# Reshaping an antibody interface against an HNH nuclease domain protein

The starting design is an antibody Fv modelled against an HNH nuclease domain-containing protein from Enterobacterales, where it sits across a helix and the neighbouring loops.

Target sequence, possibly one domain of the protein: MPQVKAVLTTSIDEEPPASFMLKPKLQRWQNVKWLRWVKSQPCVCCKRPADDPHHIIGHGQYGIGTKAHDLFTIPLCRECHNELHRDPKIWEQKHGSQIVLLFRFLDRSLGIGAIV

Starting design: VH: QVQLVQSGAEVKKPGSSVKVSCKASGYTSFLYFFNWVRQAPGQGLEWMGRVFPFLDYTDYAEKFKKRVTITADKSTSTAYMELSSLRSEDTAVYYCARQRLLLIRRTYWGQGTLVTVSS VL: EIVLTQSPDFQSVTPKEKVTITCSANSALQYLYWYQQKPDQSPKLWVHGVSNLASGVPSRFSGSGSGTDFTLTINSLEAEDAATYYCHHGNILSVTFGGGTKVEIK

Computed backbone of the complex, before any changes:
Amino acid sequence: MPQVKAVLTTSIDEEPPASFMLKPKLQRWQNVKWLRWVKSQPCVCCKRPADDPHHIIGHGQYGIGTKAHDLFTIPLCRECHNELHRDPKIWEQKHGSQIVLLFRFLDRSLGIGAIV
Amino acid sequence: QVQLVQSGAEVKKPGSSVKVSCKASGYTSFLYFFNWVRQAPGQGLEWMGRVFPFLDYTDYAEKFKKRVTITADKSTSTAYMELSSLRSEDTAVYYCARQRLLLIRRTYWGQGTLVTVSS
Amino acid sequence: EIVLTQSPDFQSVTPKEKVTITCSANSALQYLYWYQQKPDQSPKLWVHGVSNLASGVPSRFSGSGSGTDFTLTINSLEAEDAATYYCHHGNILSVTFGGGTKVEIK
């Protein structure tokens, strides 16, 4: 496996002080180091070098006020990335759910120490 | 802080279905799973499945996946577990538990819902 | 499928004595958790990440282990420690519980 540089991330959870009754605002998680890590990893489908990190699409992230989290990215090579955008439904039938691939990638990244 | 409140106890006949609710209140993040865990009288904890509401992702234990449906309503921060084709051995306390997406450092549990299946 | 096997099922222990609870997995795990449950109560997270005590857990508790073998230890049993303890594996891909170990005061 390629040598991994540890990715320093902030907690994705928000735990306000116990005295507050406010409903926290959902914030977009932005992390350049995480995206650099994702780009450095092999394509989750074919293992060729990844292109730009792919933000998960078509799973309810496109509502008013909803923003893409950098946490929900996977490495895809150019060919797999282009294939996905042409027909996400057929792509997921062939390669599996983007969410399952994301969770496998997150689990591996957690085990390597790239995220916590 | 975060509090999980479950629906009340139910008595059901064999062959019927039950739907238990779990409402989260306080400060909530959509980056958590809601898990469903049951415990038959005098027995251990048994994981049934979970939902990740932000991505509409569900994951079921193999034992239950033909009979359980887990859903969530993001607007009300409420998770639901429906178990069908009930049998007497489904008599148990059903818990919901909320846990972090990545490493678990903190969990929140509901008070439990007793479901009794008897003829 | 991950299977967790706890031992023993039950212990009756004299106060101030050491309690040792083991949990064996059918494959190597990176993360193992322990829960404490008292009668008629919801489970409470007790140890996370193999060895990190949850908030409010007394220092007489410790978790240890790696690979397939993990241990929860109570160095000097107190009356309030009488409970059932469960090991738990949970990650983004899978979740399971051990069968539990009931600890009573002799």
């Amino acid at each position: 496996m390629p040598q991994v540089k540890a990715v320093l991330t902030t907690s994705i959870d928000e735990e306000p002080p116990a005295s507050f009754m406010l409903k926290p605002k959902l914030q977009r998680w932005q992390n350049v180091k995480w995206l650099r890590w994702v780009k450095s990893q092999p394509c989750v489908c074919c293992k060729r070098p990844a292109d730009d990190p792919h933000h998960i699409i078509g799973h309810g992230q496109y509502g008013i006020g909803t923003k893409a989290h950098d946490l929900f990215t996977i490495p895809l090579c150019r060919e797999c990335h282009n294939e996905l955008h042409r027909d996400p439904k057929i792509w997921e039938q062939k390669h599996g759910s983007q969410i399952v691939l994301l969770f496998r990638f997150l689990d591996r990244s957690l085990g390597i120490g790239a995220i916590v | 802080q975060v509090q999980l409140v479950q629906s009340g106890a139910e008595v059901k006949k064999p062959g019927s279905s039950v739907k238990v609710s779990c409402k989260a209140s306080g400060y909530t993040s959509f980056l958590y799973f809601f898990n469903w865990v049951r415990q038959a009288p005098g027995q251990g904890l048994e994981w049934m499945g979970r939902v990740f509401p932000f991505l509409d992702y569900t994951d079921y234990a193999e034992k239950f996946k033909k009979r359980v449906t887990i859903t969530a309503d993001k607007s009300t921060s409420t998770a639901y577990m429906e178990l069908s084709s009930l049998r007497s051995e489904d008599t148990a306390v059903y818990y919901c538990a909320r846990q972090r997406l990545l490493l678990i450092r903190r969990t929140y549990w509901g008070q439990g819902t007793l479901v009794t299946v008897s003829s | 499928e991950i299977v967790l096997t706890q031992s023993p099922d039950f212990q009756s222990v004299t106060p101030k004595e050491k309690v040792t609870i083991t949990c064996s997995a059918n494959s190597a795990l990176q993360y193992l958790y322990w829960y404490q449950q008292k009668p008629d109560q919801s489970p409470k997270l007790w140890v996370h990440g193999v060895s990190n005590l949850a908030s409010g857990v007394p220092s007489r508790f410790s978790g240890s282990g790696s690979g397939t073998d993990f241990t929860l230890t109570i160095n000097s049993l107190e009356a309030e420690d009488a409970a059932t303890y469960y090991c738990h594996h949970g990650n983004i891909l899978s979740v399971t519980f051990g069968g539990g170990t009931k600890v009573e005061i002799k």

Residues are numbered sequentially along each chain, not by an antibody scheme. The structures and every shift in binding are computed predictions, unchecked by experiment.

Heavy-chain CDR-H2 covers a hydrophobic patch formed by target Phe72, Ile99 and Phe103, while CDR-H3 reaches an acidic loop around target Asp13. Light-chain CDR-L3 lies along the target helix from Phe103 to Asp107. Each round alters the baseline, meaning the best design so far.

## The target helix

Round 1 makes the light-chain change Ile92→Leu, where isoleucine rests against target Phe103, Leu106 and Asp107. The variant is a better predicted binder and becomes the baseline. Leucine keeps those partners and adds a backbone hydrogen bond to Asp107, while light-chain Leu93 trades target Asp107 for Val100. Moving the side chain's branch away from the backbone may let the loop settle more comfortably on the helix.

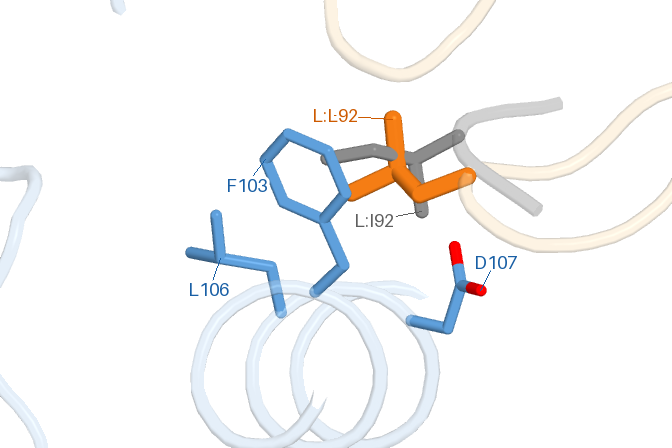
Light-chain Ile92→Leu, with the old side chain gray, the new one orange, and target Phe103, Leu106 and Asp107 blue. Only one of the repeated predictions is pictured each time, with dashes for its possible hydrogen bonds; the description keeps to bonds found in a majority of the models.

Round 2 tries heavy-chain Phe33→Gln, replacing a ring that touches target Phe103. It scores about level with the baseline and is not kept. Glutamine finds no lasting partner, and CDR-H2 loses some contact with target Phe72, but heavy-chain Phe52 picks up Phe103, which may compensate.

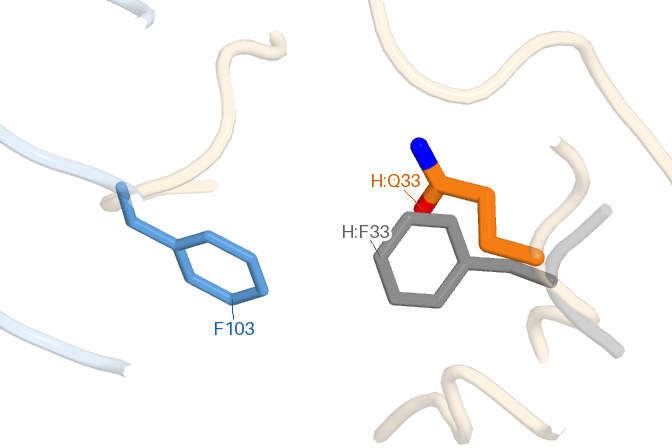
Heavy-chain Phe33→Gln beside target Phe103.

In round 3, heavy-chain Leu102→Asp puts a charge where leucine meets target Ile115. Predicted binding is essentially unchanged, so the baseline stays. Aspartate lies against target Leu110 instead, suggesting that the Ile115 contact is dispensable.

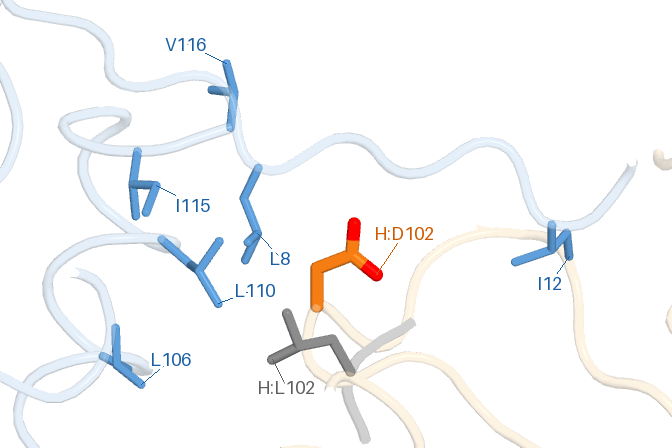
Heavy-chain Leu102→Asp among target residues including Ile12, Leu110 and Ile115.

## The patch around target Phe72

Round 4 introduces heavy-chain Phe54→His at a ring that leans on target His69 and Phe72. The variant is neither a better nor a poorer predicted binder, and is set aside. Histidine retains only Phe72, which may be the contact that matters here.

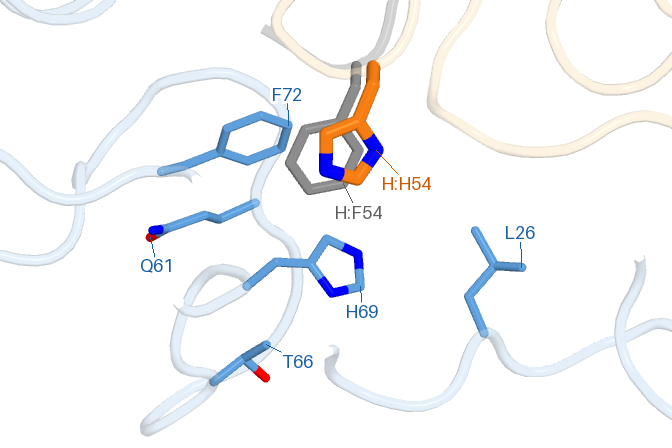
Heavy-chain Phe54→His near target Gln61, His69 and Phe72.

Round 5 combines heavy-chain Phe54→Asp and Leu55→Gly. Besides that same ring, it removes a leucine spanning target Gln61, Phe72, Ile99 and Phe103. The pair scores far below the baseline and is dropped. The antibody shifts, and these positions now offer only backbone hydrogen bonds, Asp54 to target Gln61 and Gly55 to target His59. Uncovering the hydrophobic patch is the likely cost, although the effects of the new charge and the flexible glycine cannot be separated.

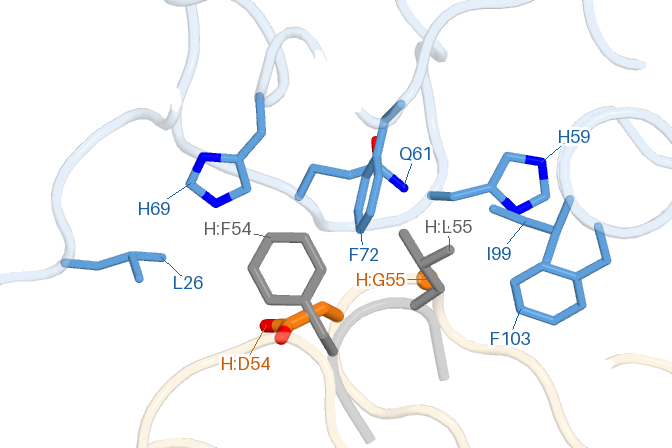
Heavy-chain Phe54→Asp and Leu55→Gly with target His59, Gln61, Phe72, Ile99 and Phe103.

## The acidic loop and the CDR1 edges

Round 6 pairs heavy-chain Leu31→Tyr with light-chain Gln30→Arg. The leucine contacts target Ile12, Leu71 and Phe72, while the glutamine touches target Gly111 and hydrogen-bonds to its backbone. Predicted binding holds steady, and neither change is kept. In a shifted pose, tyrosine turns to target Pro16 and arginine preserves the Gly111 interactions. New CDR-H3 contacts with target Thr10, Ser11 and Leu71 may offset the lost packing.

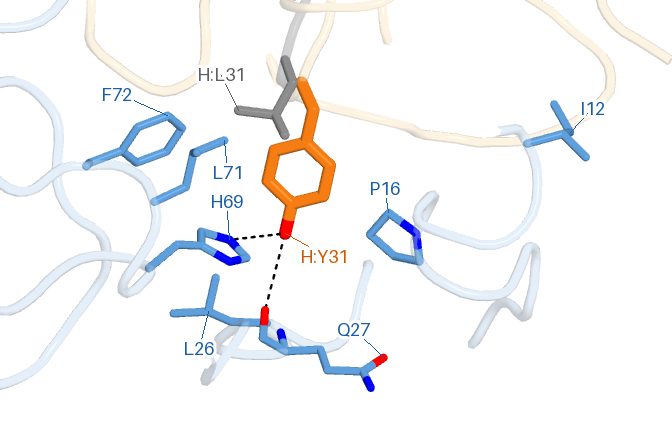
Heavy-chain Leu31→Tyr with target Ile12, Pro16, Leu71 and Phe72.

Heavy-chain Arg100→Leu, in round 7, replaces a side chain that lies on target Ile12 and forms a salt bridge with Asp13. The result is a much poorer predicted binder, so arginine stays. Leucine only grazes Asp13, the pose moves, and contacts with target Phe103, Leu110 and Ile115 are lost elsewhere. Heavy-chain Arg106 forms its own bridge to Asp13 without rescuing the design. A purely hydrophobic side chain probably suits this polar loop badly.

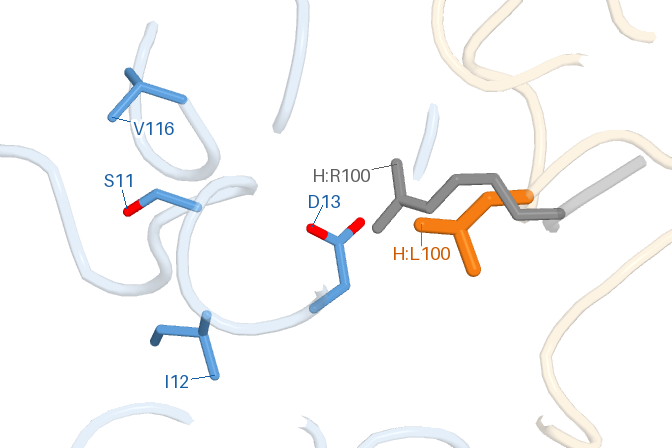
Heavy-chain Arg100→Leu with target Ser11, Ile12, Asp13 and Val116.

Round 8 tests heavy-chain Phe30→Trp, enlarging a ring that meets target Leu26 and His69. It scores on a par with the baseline, which is retained. Tryptophan makes no consistent target contact, so the original packing seems to contribute little.

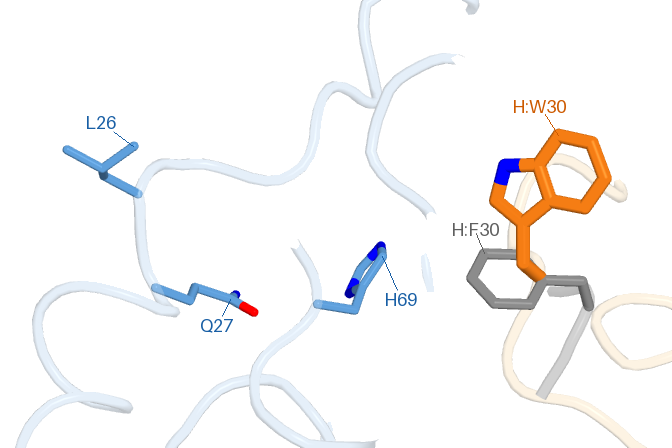
Heavy-chain Phe30→Trp near target Leu26, Gln27 and His69.

Round 9 joins heavy-chain Tyr27→Ser with Phe30→Tyr. In the baseline, Tyr27 touches target Pro17, and Phe30 again has Leu26 and His69. The prediction hardly moves, and the pair is not carried forward. As the antibody repositions, serine is left without a partner and the new tyrosine holds only Leu26. This edge appears forgiving of side-chain size.

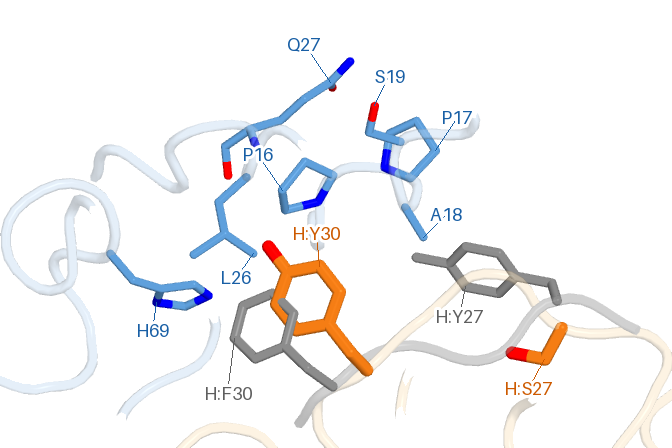
Heavy-chain Tyr27→Ser and Phe30→Tyr with target Pro16, Pro17, Leu26 and His69.

## The CDR3 loops and CDR-H2

Round 10 makes heavy-chain Arg100→His and light-chain Leu93→Val. The arginine engages target Ile12 and Asp13, and the leucine covers target Val100, Phe103 and Arg104. This is a comparable predicted binder, leaving the baseline in place. The pose shifts, with histidine keeping Ile12 and valine only Arg104. Set beside round 7, this suggests that the salt bridge from position 100 is not essential and that another polar residue may serve, though the accompanying change blurs the comparison.

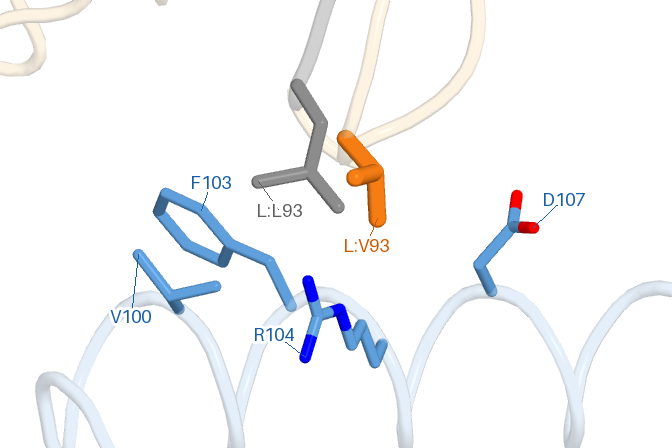
Light-chain Leu93→Val with target Val100, Phe103, Arg104 and Asp107.

Round 11 returns to the ring on target His69 and Phe72 with heavy-chain Phe54→Ile. The variant roughly ties with the baseline and is not adopted. Isoleucine still reaches Phe72 and adds a backbone hydrogen bond to target Gln61. As with histidine, covering Phe72 seems sufficient, and it apparently does not take an aromatic ring.

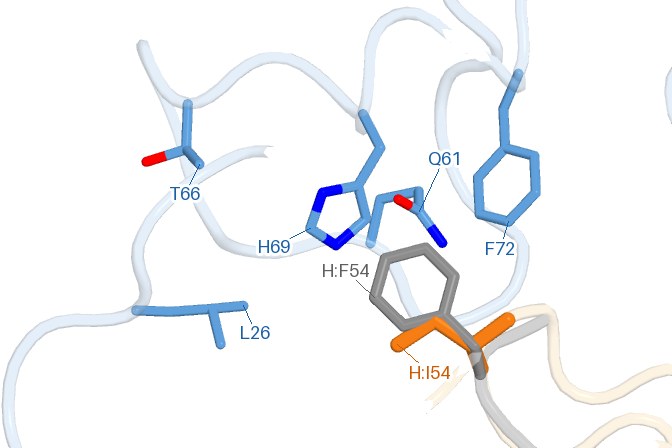
Heavy-chain Phe54→Ile near target Gln61, His69 and Phe72.

In round 12, heavy-chain Tyr27→Leu and Phe52→Ile replace rings that touch target Pro17 and Phe72, respectively. The design scores below the baseline and is discarded. Leucine has no stable contact, and isoleucine moves to target Phe103 in an altered pose. Heavy-chain Leu31 also loses target Phe72, and heavy-chain Phe33 loses Phe103. Since Tyr27 could be replaced in round 9, the loss of the central Phe52 ring is the likelier cause, but no variant isolates it.

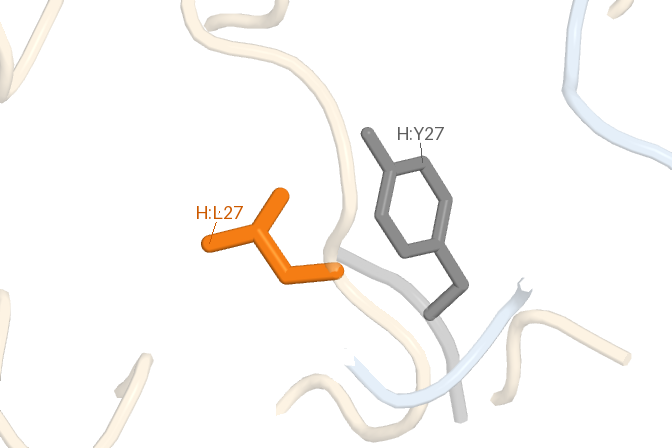
Heavy-chain Tyr27→Leu, with the old binder laid onto the new pose and no target residue near enough to draw.

## The rim near the target's C-terminus

Round 13 applies heavy-chain Arg105→Ile to another salt-bridge partner of target Asp13. Predicted binding stays much the same, and the change is not kept. Isoleucine makes no persistent contact. The bridge may be redundant while heavy-chain Arg100 is there to meet the same acid.

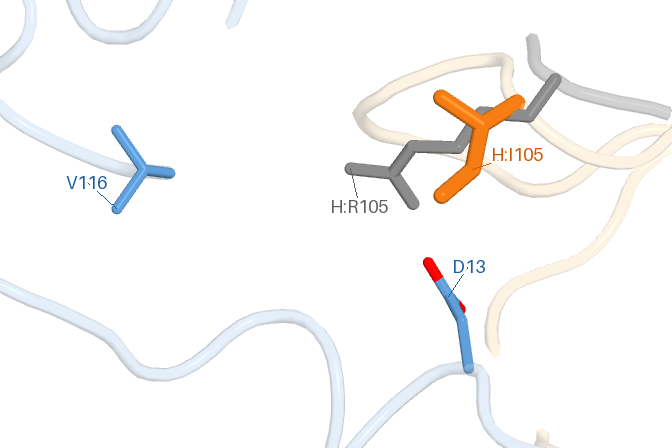
Heavy-chain Arg105→Ile with target Asp13 and Val116.

Round 14 combines light-chain Gln30→Leu and Gly90→Ala. The glutamine touches target Gly111 and hydrogen-bonds to its backbone, whereas the glycine has no regular target contact. The pair scores above the baseline, and both changes are kept. Leucine merely brushes target Leu110 and Gly111, and alanine stays out of contact, so local interactions do not explain the gain. Further away, heavy-chain Arg98 gains a salt bridge to target Glu15, and heavy-chain Tyr27 and Leu101 reach target Met21 and Phe72, respectively. Alanine might stiffen CDR-L3, but neither change can be credited alone.

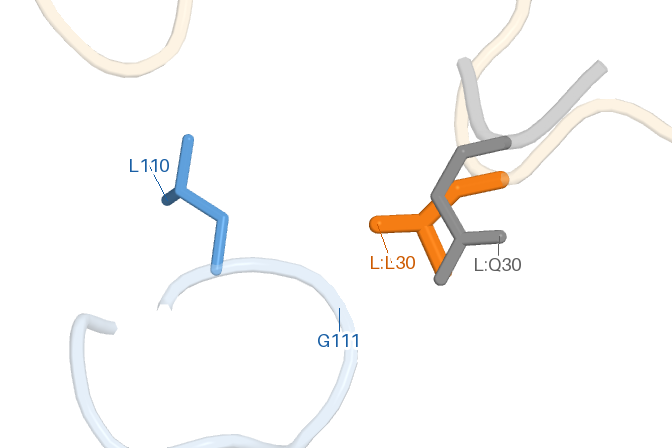
Light-chain Gln30→Leu beside target Leu110 and Gly111.

## The whole interface

The best design carries light-chain Gln30→Leu, Gly90→Ala and Ile92→Leu, with the heavy chain unaltered. It is a better predicted binder than the start, and its interface is modelled with confidence.

Final design: VH: QVQLVQSGAEVKKPGSSVKVSCKASGYTSFLYFFNWVRQAPGQGLEWMGRVFPFLDYTDYAEKFKKRVTITADKSTSTAYMELSSLRSEDTAVYYCARQRLLLIRRTYWGQGTLVTVSS VL: EIVLTQSPDFQSVTPKEKVTITCSANSALLYLYWYQQKPDQSPKLWVHGVSNLASGVPSRFSGSGSGTDFTLTINSLEAEDAATYYCHHANLLSVTFGGGTKVEIK

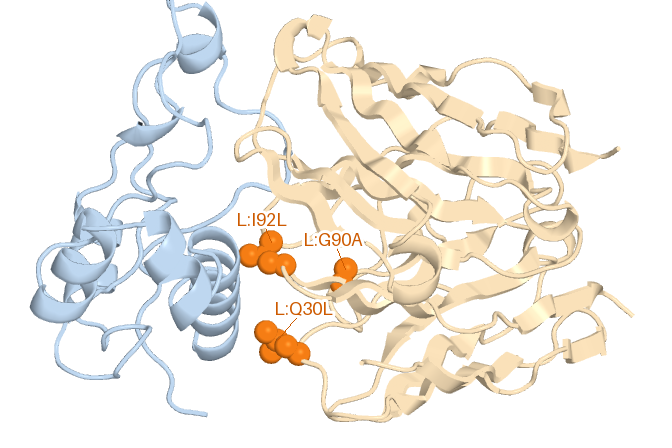
The final complex, with the target pale blue, the binder pale orange and the side chains that differ from the start as orange spheres.

The predictions favor broad hydrophobic cover of target Phe72, Ile99 and Phe103, supplied by heavy-chain Phe52, Leu55, Tyr57 and Leu101, together with a residue at heavy-chain 54 that reaches Phe72, whether phenylalanine, histidine or isoleucine. Along the helix they favor leucine over isoleucine at light-chain 92, with light-chain Leu30 and Ala90 taken as a pair. Facing the acidic loop, they favor a polar residue such as arginine at heavy-chain 100.

The CDR-H1 positions tried, and heavy-chain 102 and 105, accept substitution without predicted gain. The changes to avoid, by these predictions, are leucine at heavy-chain 100, the Asp54 and Gly55 pair that strips CDR-H2 of hydrophobic bulk, and probably the removal of the ring at heavy-chain 52.